# Side-chain swaps in a nanobody against a Thermoprotei archaeon nucleotidyltransferase domain-containing protein

Target: MMTEFKYYELNEEEKKYILKKLREILSIEEEIVFAYVHGGFIERSFFRDIDVAVWIKSLEKAFYYTVNYSVKLEIKIGYPVDVHVLNEAPLSFRYHVFTRGKLLFSKDEYLRSLIVNTTIREYLDFKLLEKLVLKESTRVRRS

Starting nanobody, numbered sequentially along the chain: QVQLVESGGGLVQPGRSLRLSCAASGYTLSNFRSAWYRQAPGKQRELVASINVGMKPYYADSVKGRFTISRDNGKNTVYLQMNSLKPEDTAVYYCNVFLDKYWGQGTQVTVSS

Predicted structure:
Amino acid sequence: MMTEFKYYELNEEEKKYILKKLREILSIEEEIVFAYVHGGFIERSFFRDIDVAVWIKSLEKAFYYTVNYSVKLEIKIGYPVDVHVLNEAPLSFRYHVFTRGKLLFSKDEYLRSLIVNTTIREYLDFKLLEKLVLKESTRVRRS
Amino acid sequence: QVQLVESGGGLVQPGRSLRLSCAASGYTLSNFRSAWYRQAPGKQRELVASINVGMKPYYADSVKGRFTISRDNGKNTVYLQMNSLKPEDTAVYYCNVFLDKYWGQGTQVTVSS
């Protein structure tokens, strides 16, 4: 089966307009506490889809937001949208969303700050431990 | 400057067909979502159909199976083929490009005996 891959290119004004509309649409969702846009749409001039990361109140709704809500956003925005739920996402994914992504909105800045700071601290601790393990492995091999 | 020019509206009998056209200038439609909205007197404007950048259509339940949206990238034009028209389809139809940013002036469709 042949799959066509299409990249889109928008200027900065057009991207800002899309970000504004995403903020408006997502903020209506009572379940969404805060949201980021991340990935190629934010990081590069070309993109294939728009990556959205959300923190939700009720984890039992994660499948709905990942699958059904992604489709609803695509219909409204006109570009493919991938929605990811941050609540149970891997540490490295959260770290990259928080450090490279763009905040769309937050309804609870205390919670968001706690989660962001905890994620960054845990990630840096993991990288430090990983570095120390590699350093010990190198020392043992030389001796 | 973006300009959207609608055409193809008119007065028709129930059960007949009309084809609306929206010719765009100043923007390349293939890069944007295009849509048709309608507004009947005293009612809120509602989405009728949209087509995304990948040519995937979406239809409101009230028109599904009767209306077809399409885009001709070579002519930079979006169409709405409206079959089996009903009096309830009477409204001003608006062409829309790029979310809610660019709008045509509207074309009247009246379905009446």

All structures and outcomes here are model predictions, and none has been checked by experiment.

## Variant 1

How does Y58→K/D100→V rate as a change to the starting nanobody, our first template?

Prediction: Very harmful, most likely. The model finds no reliable way to dock the variant. In the template, Y58 in CDR2 rests against target I75, while D100 in CDR3 hydrogen-bonds to target Y17 and forms a salt bridge with K21. Valine can make neither polar link, and lysine brings charge to a hydrophobic contact, so either swap could be responsible.

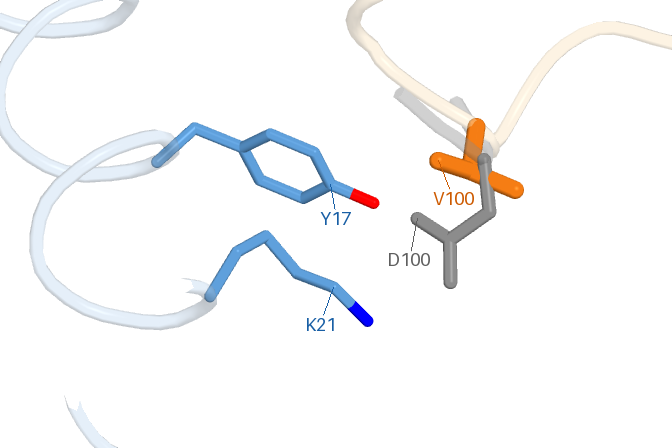
D100→V overlaid on the template's pose near target Y17 and K21, with the old side chain gray, the new one orange and target residues blue. Each close-up shows one of several predicted models, with close polar atoms joined by dashes; the text goes by what most predictions agree on, which may be fewer bonds.

## Variant 2

Good or bad for binding: V53→Y/G54→L/F98→M?

Prediction: Very bad. The binding mode becomes uncertain. Template V53 in CDR2 sits against the target's loop residues Y8 and Y79, pairing its backbone with G78, and neighboring G54 only grazes Y8. Enlarging both may crowd that pairing. In CDR3, methionine also replaces the ring that lies on target E14, Y17 and I18.

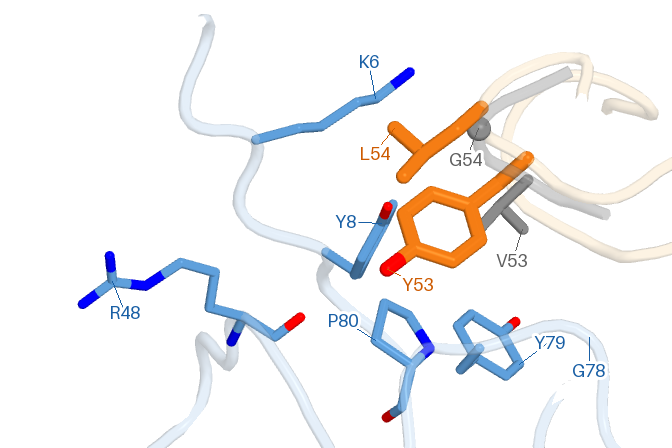
V53→Y/G54→L overlaid on the template's pose near target Y8, G78 and Y79.

## Variant 3

Is Y27→N/V53→F/F98→Y harmful or helpful?

Prediction: Strongly harmful, apparently. No convincing complex emerges. Y27 in CDR1 only brushes target E14, which makes the other swaps likelier causes. Position 53 again receives a bulky ring, and 98 gains a hydroxyl that may be awkward to bury near target I18.

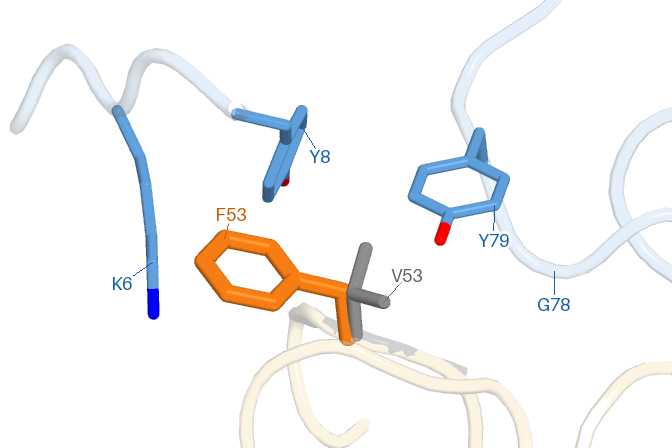
V53→F overlaid on the template's pose near target Y8, G78 and Y79.

## Variant 4

Which tag fits R33→I/N52→K/Y58→V: better, worse or tie?

Prediction: Much worse. The nanobody cannot be placed with confidence. All three original residues meet the end of one target helix: R33 in CDR1 hydrogen-bonds to the backbone of I75 and K76, N52 in CDR2 hydrogen-bonds to E74, and Y58 covers I75. Remodeling the whole patch at once may leave too little to hold it.

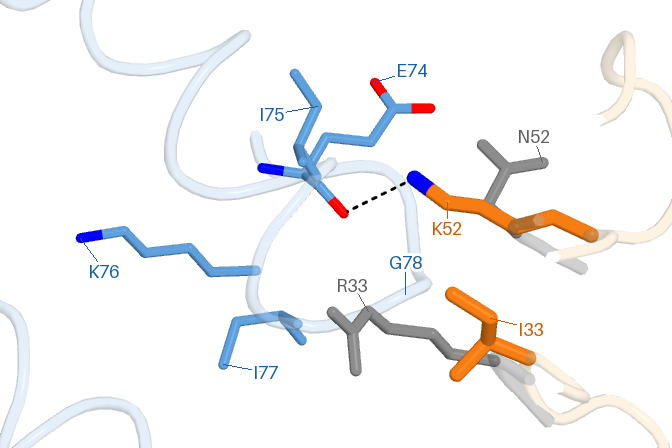
R33→I/N52→K beside target E74, I75, K76 and G78.

## Variant 5

Is the K56→I/L99→V/K101→R variant a weaker or stronger partner for the target?

Prediction: Stronger, it appears, and it becomes the template. In CDR3, R101 keeps lysine's packing against target Y17 and adds a salt bridge to E13, perhaps through its longer reach. The smaller V99 retains target K21 and I77 but no longer packs against Y17 or I18. In CDR2, K56 hardly touched target E74, and isoleucine finds no lasting partner. The salt bridge and a better fit at 99 are both plausible contributors.

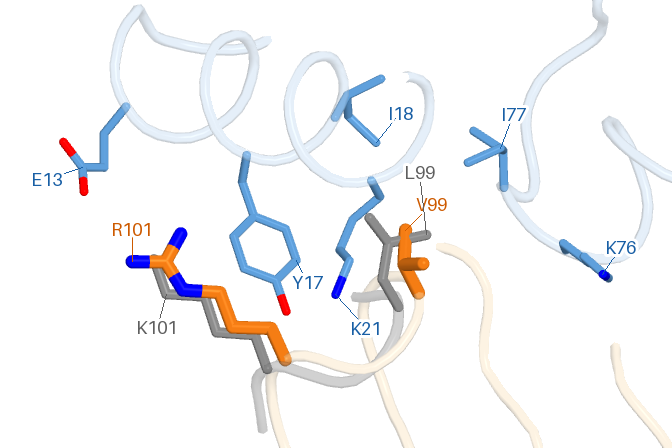
L99→V/K101→R near target E13, Y17, K21 and I77.

## Variant 6

How does N52→H/D100→S rate as a modification of the new template?

Prediction: Very harmful, most likely. No dependable pose is found. Histidine puts a ring where the compact N52 fits against target E74 and G78. Serine at 100 can still hydrogen-bond, but it lacks the negative charge that pairs with target K21.

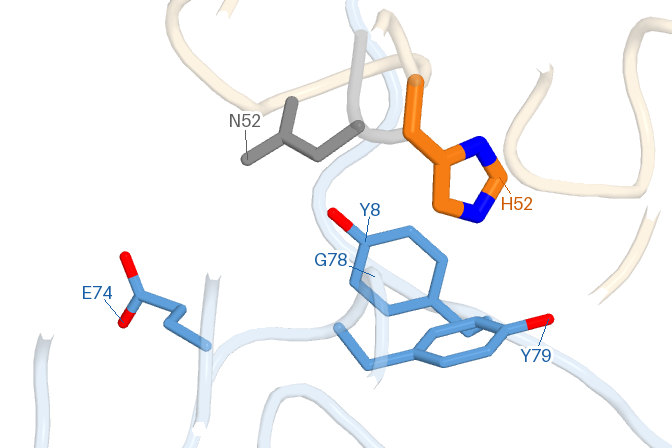
N52→H near target E74, G78 and Y79.

## Variant 7

Good or bad for binding: F32→R/D100→W?

Prediction: Very bad. The docking is again unresolved. F32 in CDR1 lies against target L10 and E14. Arginine might seem a match for that glutamate, but it gives up the flat hydrophobic face. Tryptophan at 100 adds considerable bulk and removes the charge facing target K21.

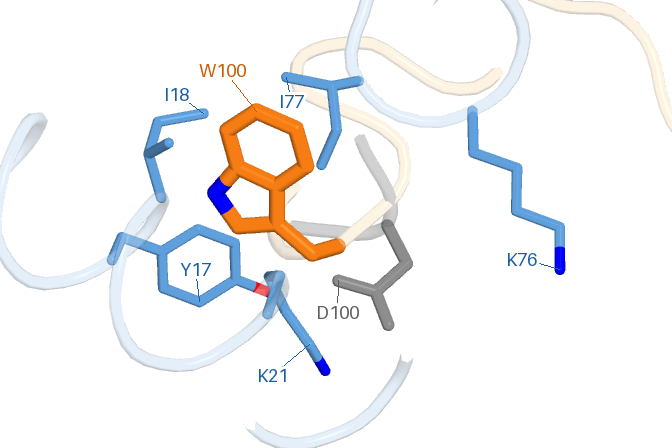
D100→W overlaid on the template's pose near target Y17 and K21.

## Variant 8

Is R33→M/D100→L harmful or helpful?

Prediction: Strongly harmful, apparently. The model settles on no clear arrangement. Methionine could preserve some of R33's packing along target K76, I77 and G78, though not its hydrogen bonds. Leucine resembles D100 in shape but is uncharged. The repeated losses suggest that this aspartate matters, although it has never been swapped alone.

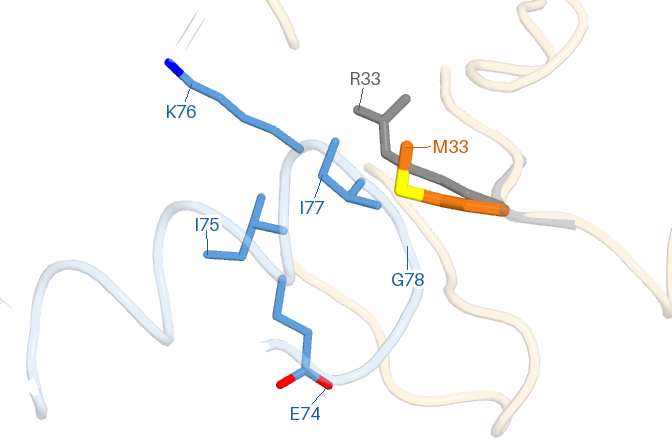
R33→M overlaid on the template's pose near target I75, K76, I77 and G78.

## Variant 9

Which tag fits V53→K/Y58→I/F98→W: better, worse or tie?

Prediction: Much worse. There is no trustworthy pose to inspect. Lysine puts a charge into valine's contact with target Y8 and Y79, isoleucine may fall short of target I75, and tryptophan may be too large for the spot beside target Y17 and I18.

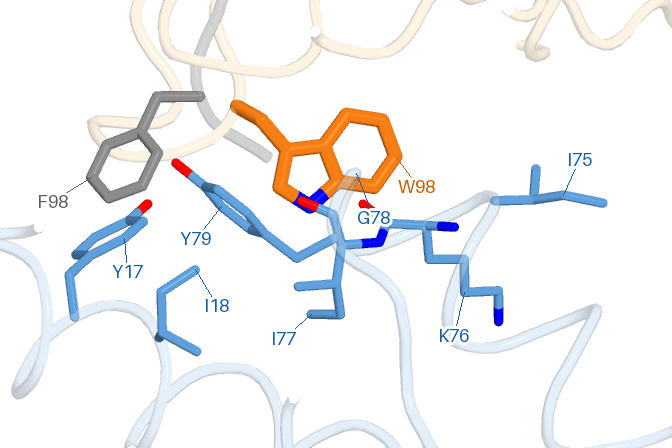
F98→W overlaid on the template's pose near target Y17, I18 and I77.

## Variant 10

Is the R33→Q/Y58→G/F98→Y variant a weaker or stronger partner for the target?

Prediction: Far weaker, it appears. Its position on the target is uncertain. Glycine removes the side chain covering target I75, and glutamine has less reach than R33 toward the same helix end. Tyrosine at 98 features in a large loss once more, again alongside other swaps.

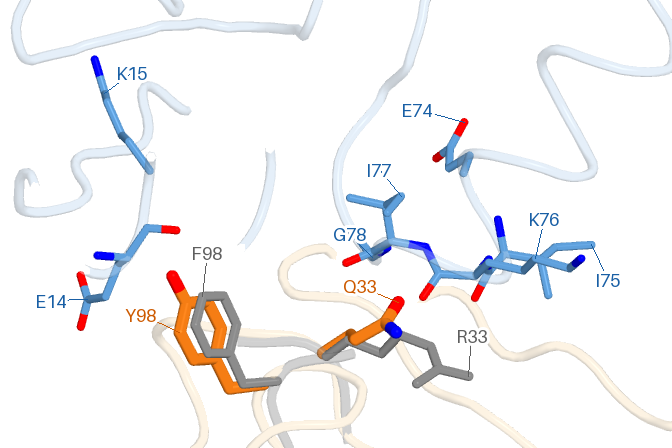
R33→Q/F98→Y overlaid on the template's pose near target E14, I75 and K76.

## Variant 11

How does F32→G/R33→K/G54→D rate as a change to binding?

Prediction: Harmful, most likely. G32 loses the ring's packing on target L10 and E14 and merely skims Y79. K33 keeps arginine's hydrogen bond to the target K76 backbone and its contact with G78, but drops I75 and I77. Nanobody N52 also loses its bond to target E74. D54 gains a salt bridge to target K6 and a hydrogen bond to Y8, which seemingly cannot offset these losses.

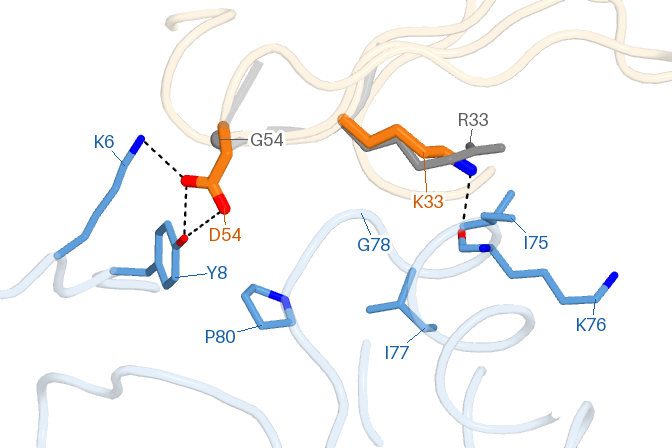
R33→K/G54→D near target K6, Y8, K76 and G78.

## Variant 12

Good or bad for binding: N31→F/V53→Y/Y58→D?

Prediction: Very bad. No well-defined complex forms in the model. N31 in CDR1 bonds to target Y79 through its backbone, which phenylalanine could in principle still do. Likelier culprits are the ring at 53 and the short, charged aspartate that replaces Y58 beside target I75.

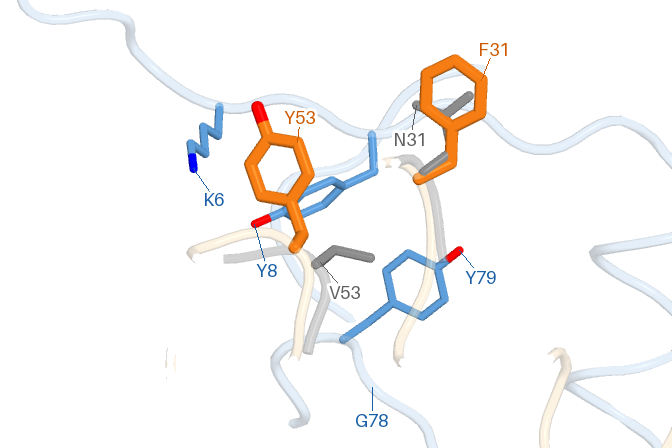
V53→Y/N31→F overlaid on the template's pose near target Y8, G78 and Y79.

## Variant 13

Is N31→R/N52→T harmful or helpful?

Prediction: Helpful, apparently, and both swaps enter the template. R31 keeps the backbone bond to target Y79 while adding a salt bridge with E14 and a hydrogen bond to the E9 backbone. A long, positive side chain seems well suited to this acidic patch. T52 trades asparagine's hydrogen bond to target E74 for packing and stays against G78, which nanobody V53 now also packs against. The gain comes even though R101 loses its salt bridge to target E13.

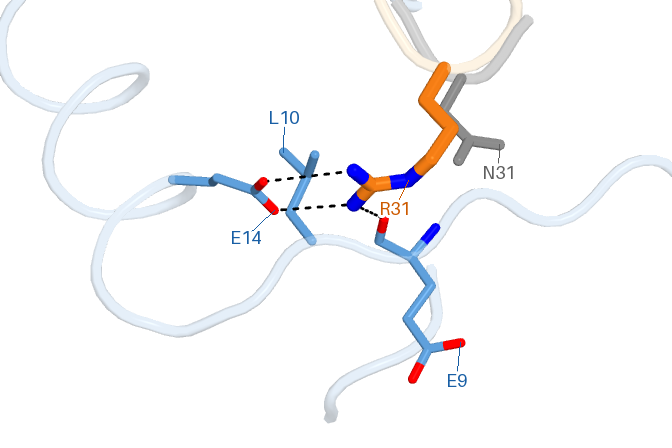
N31→R near target E9, L10 and E14.

## Variant 14

Which tag fits F32→Q/V53→E/V99→L: better, worse or tie?

Prediction: Much worse. The variant has no reliable docking. Glutamine removes the ring lying on target E14, and glutamate brings charge into V53's contact with target Y8, G78 and Y79. Leucine restores the starting residue at 99, beside target K21 and I77, but its share of the loss cannot be separated.

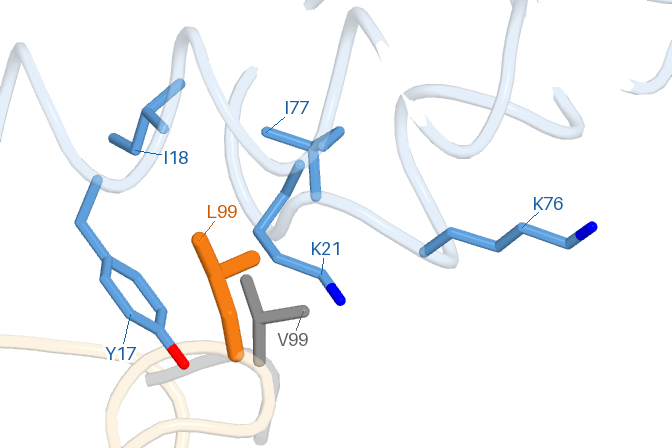
V99→L near target Y17, I18, K21 and I77.

## Variant 15

Is the T52→N/I56→R/V99→L variant a weaker or stronger partner for the target?

Prediction: Far weaker, it appears. Yet N52 recovers its hydrogen bond to target E74, and L99 packs against target Y17 and I18 again. R56, like isoleucine, only grazes target E74, and the one contact lost elsewhere is V53's packing on target G78. These contacts do not explain so large a drop, a reminder that touching more residues need not mean fitting better.

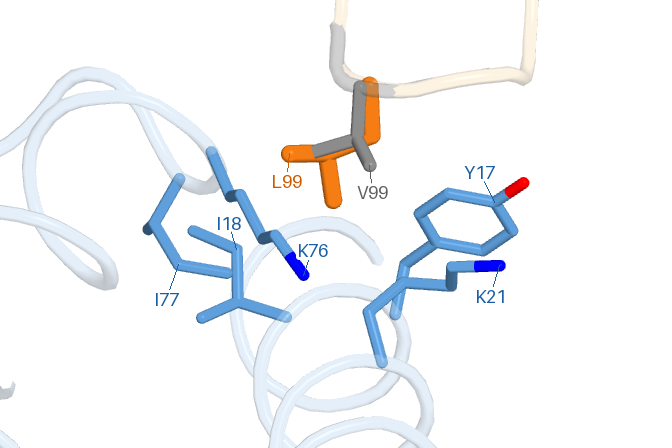
V99→L beside target Y17, I18, K21 and I77.

## Variant 16

How does G54→D/P57→T rate as a modification of CDR2?

Prediction: Neutral, most likely, so the template stays. Where glycine barely met target G78, D54 forms a salt bridge with K6 and both hydrogen-bonds to and packs against Y8. It also sits close to the negative target E74, and V53 loses its packing on G78, so gains and costs may cancel. Neither residue at 57 makes lasting contact. This tie hints that variant 11 suffered mainly from its CDR1 swaps.

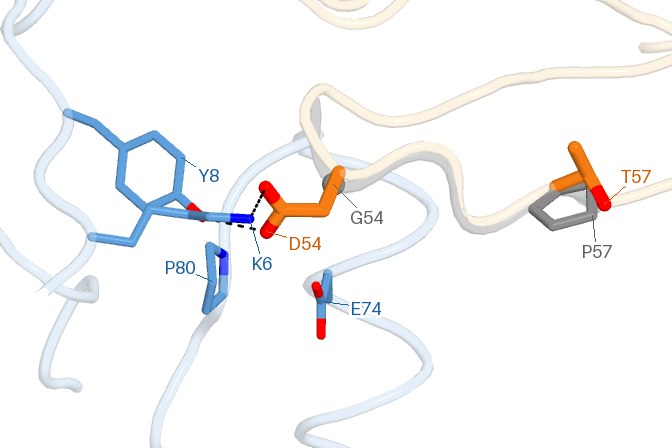
G54→D/P57→T near target K6, Y8 and E74.

## Variant 17

Good or bad for binding: Y27→D/R33→L/M55→R?

Prediction: Good, and all three swaps are kept. L33 gives up arginine's hydrogen bonds to the target backbone but still packs against I77 and G78, so those bonds seem dispensable. In CDR3, V99 gains a backbone hydrogen bond to target Y17 as D100 loses its own bond to that residue. V53 no longer packs on target G78. D27, replacing a tyrosine with no steady contact, lies near the like-charged target E14, and position 55 in CDR2 stays off the interface. The contacts do not clearly account for the gain.

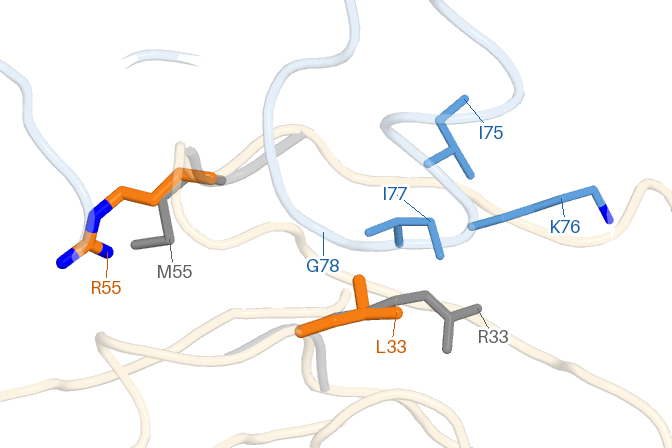
R33→L/M55→R with target K76, I77 and G78.

## What this target wants from a binder

Variant 17 is the best design overall, carrying the swaps from variants 5, 13 and 17. It has a confidently modeled interface and is predicted to bind far better than the starting nanobody.

Final sequence: QVQLVESGGGLVQPGRSLRLSCAASGDTLSRFLSAWYRQAPGKQRELVASITVGRIPYYADSVKGRFTISRDNGKNTVYLQMNSLKPEDTAVYYCNVFVDRYWGQGTQVTVSS

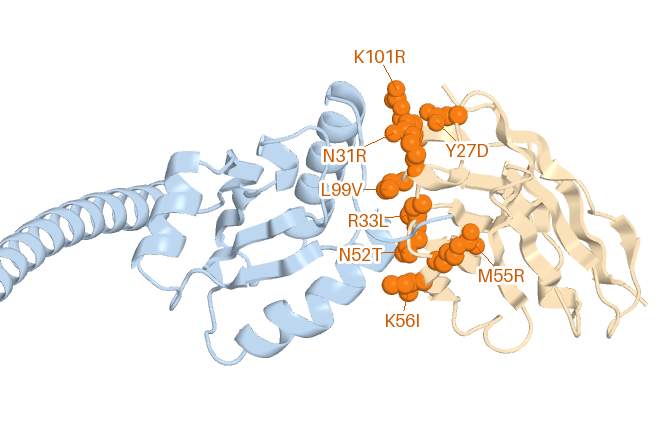
The whole final complex, with the target pale blue, the nanobody pale orange and side chains that differ from the start as orange spheres.

The predictions favor a hydrophobic center with a salt bridge on either side. On the target helix bearing E14, Y17, I18 and K21, that means phenylalanines at nanobody positions 32 and 98, a compact valine at 99, and arginine at 101 against Y17. Nanobody R31 pairs with target E14, and D100 with target K21.

Along the target's stretch from E74 to Y79, the predictions favor modest, uncharged side chains at 33, 52 and 53, namely leucine, threonine and valine, with the backbone of 53 bonded to target G78. Nanobody Y58 covers target I75.

They disfavor rings or charges at 53, removing the charge at 100, and replacing F32, F98 or Y58. An extra salt bridge from 54 brings no evident benefit. Because every variant combines swaps, these preferences are inferred from patterns, and no single swap is proven decisive.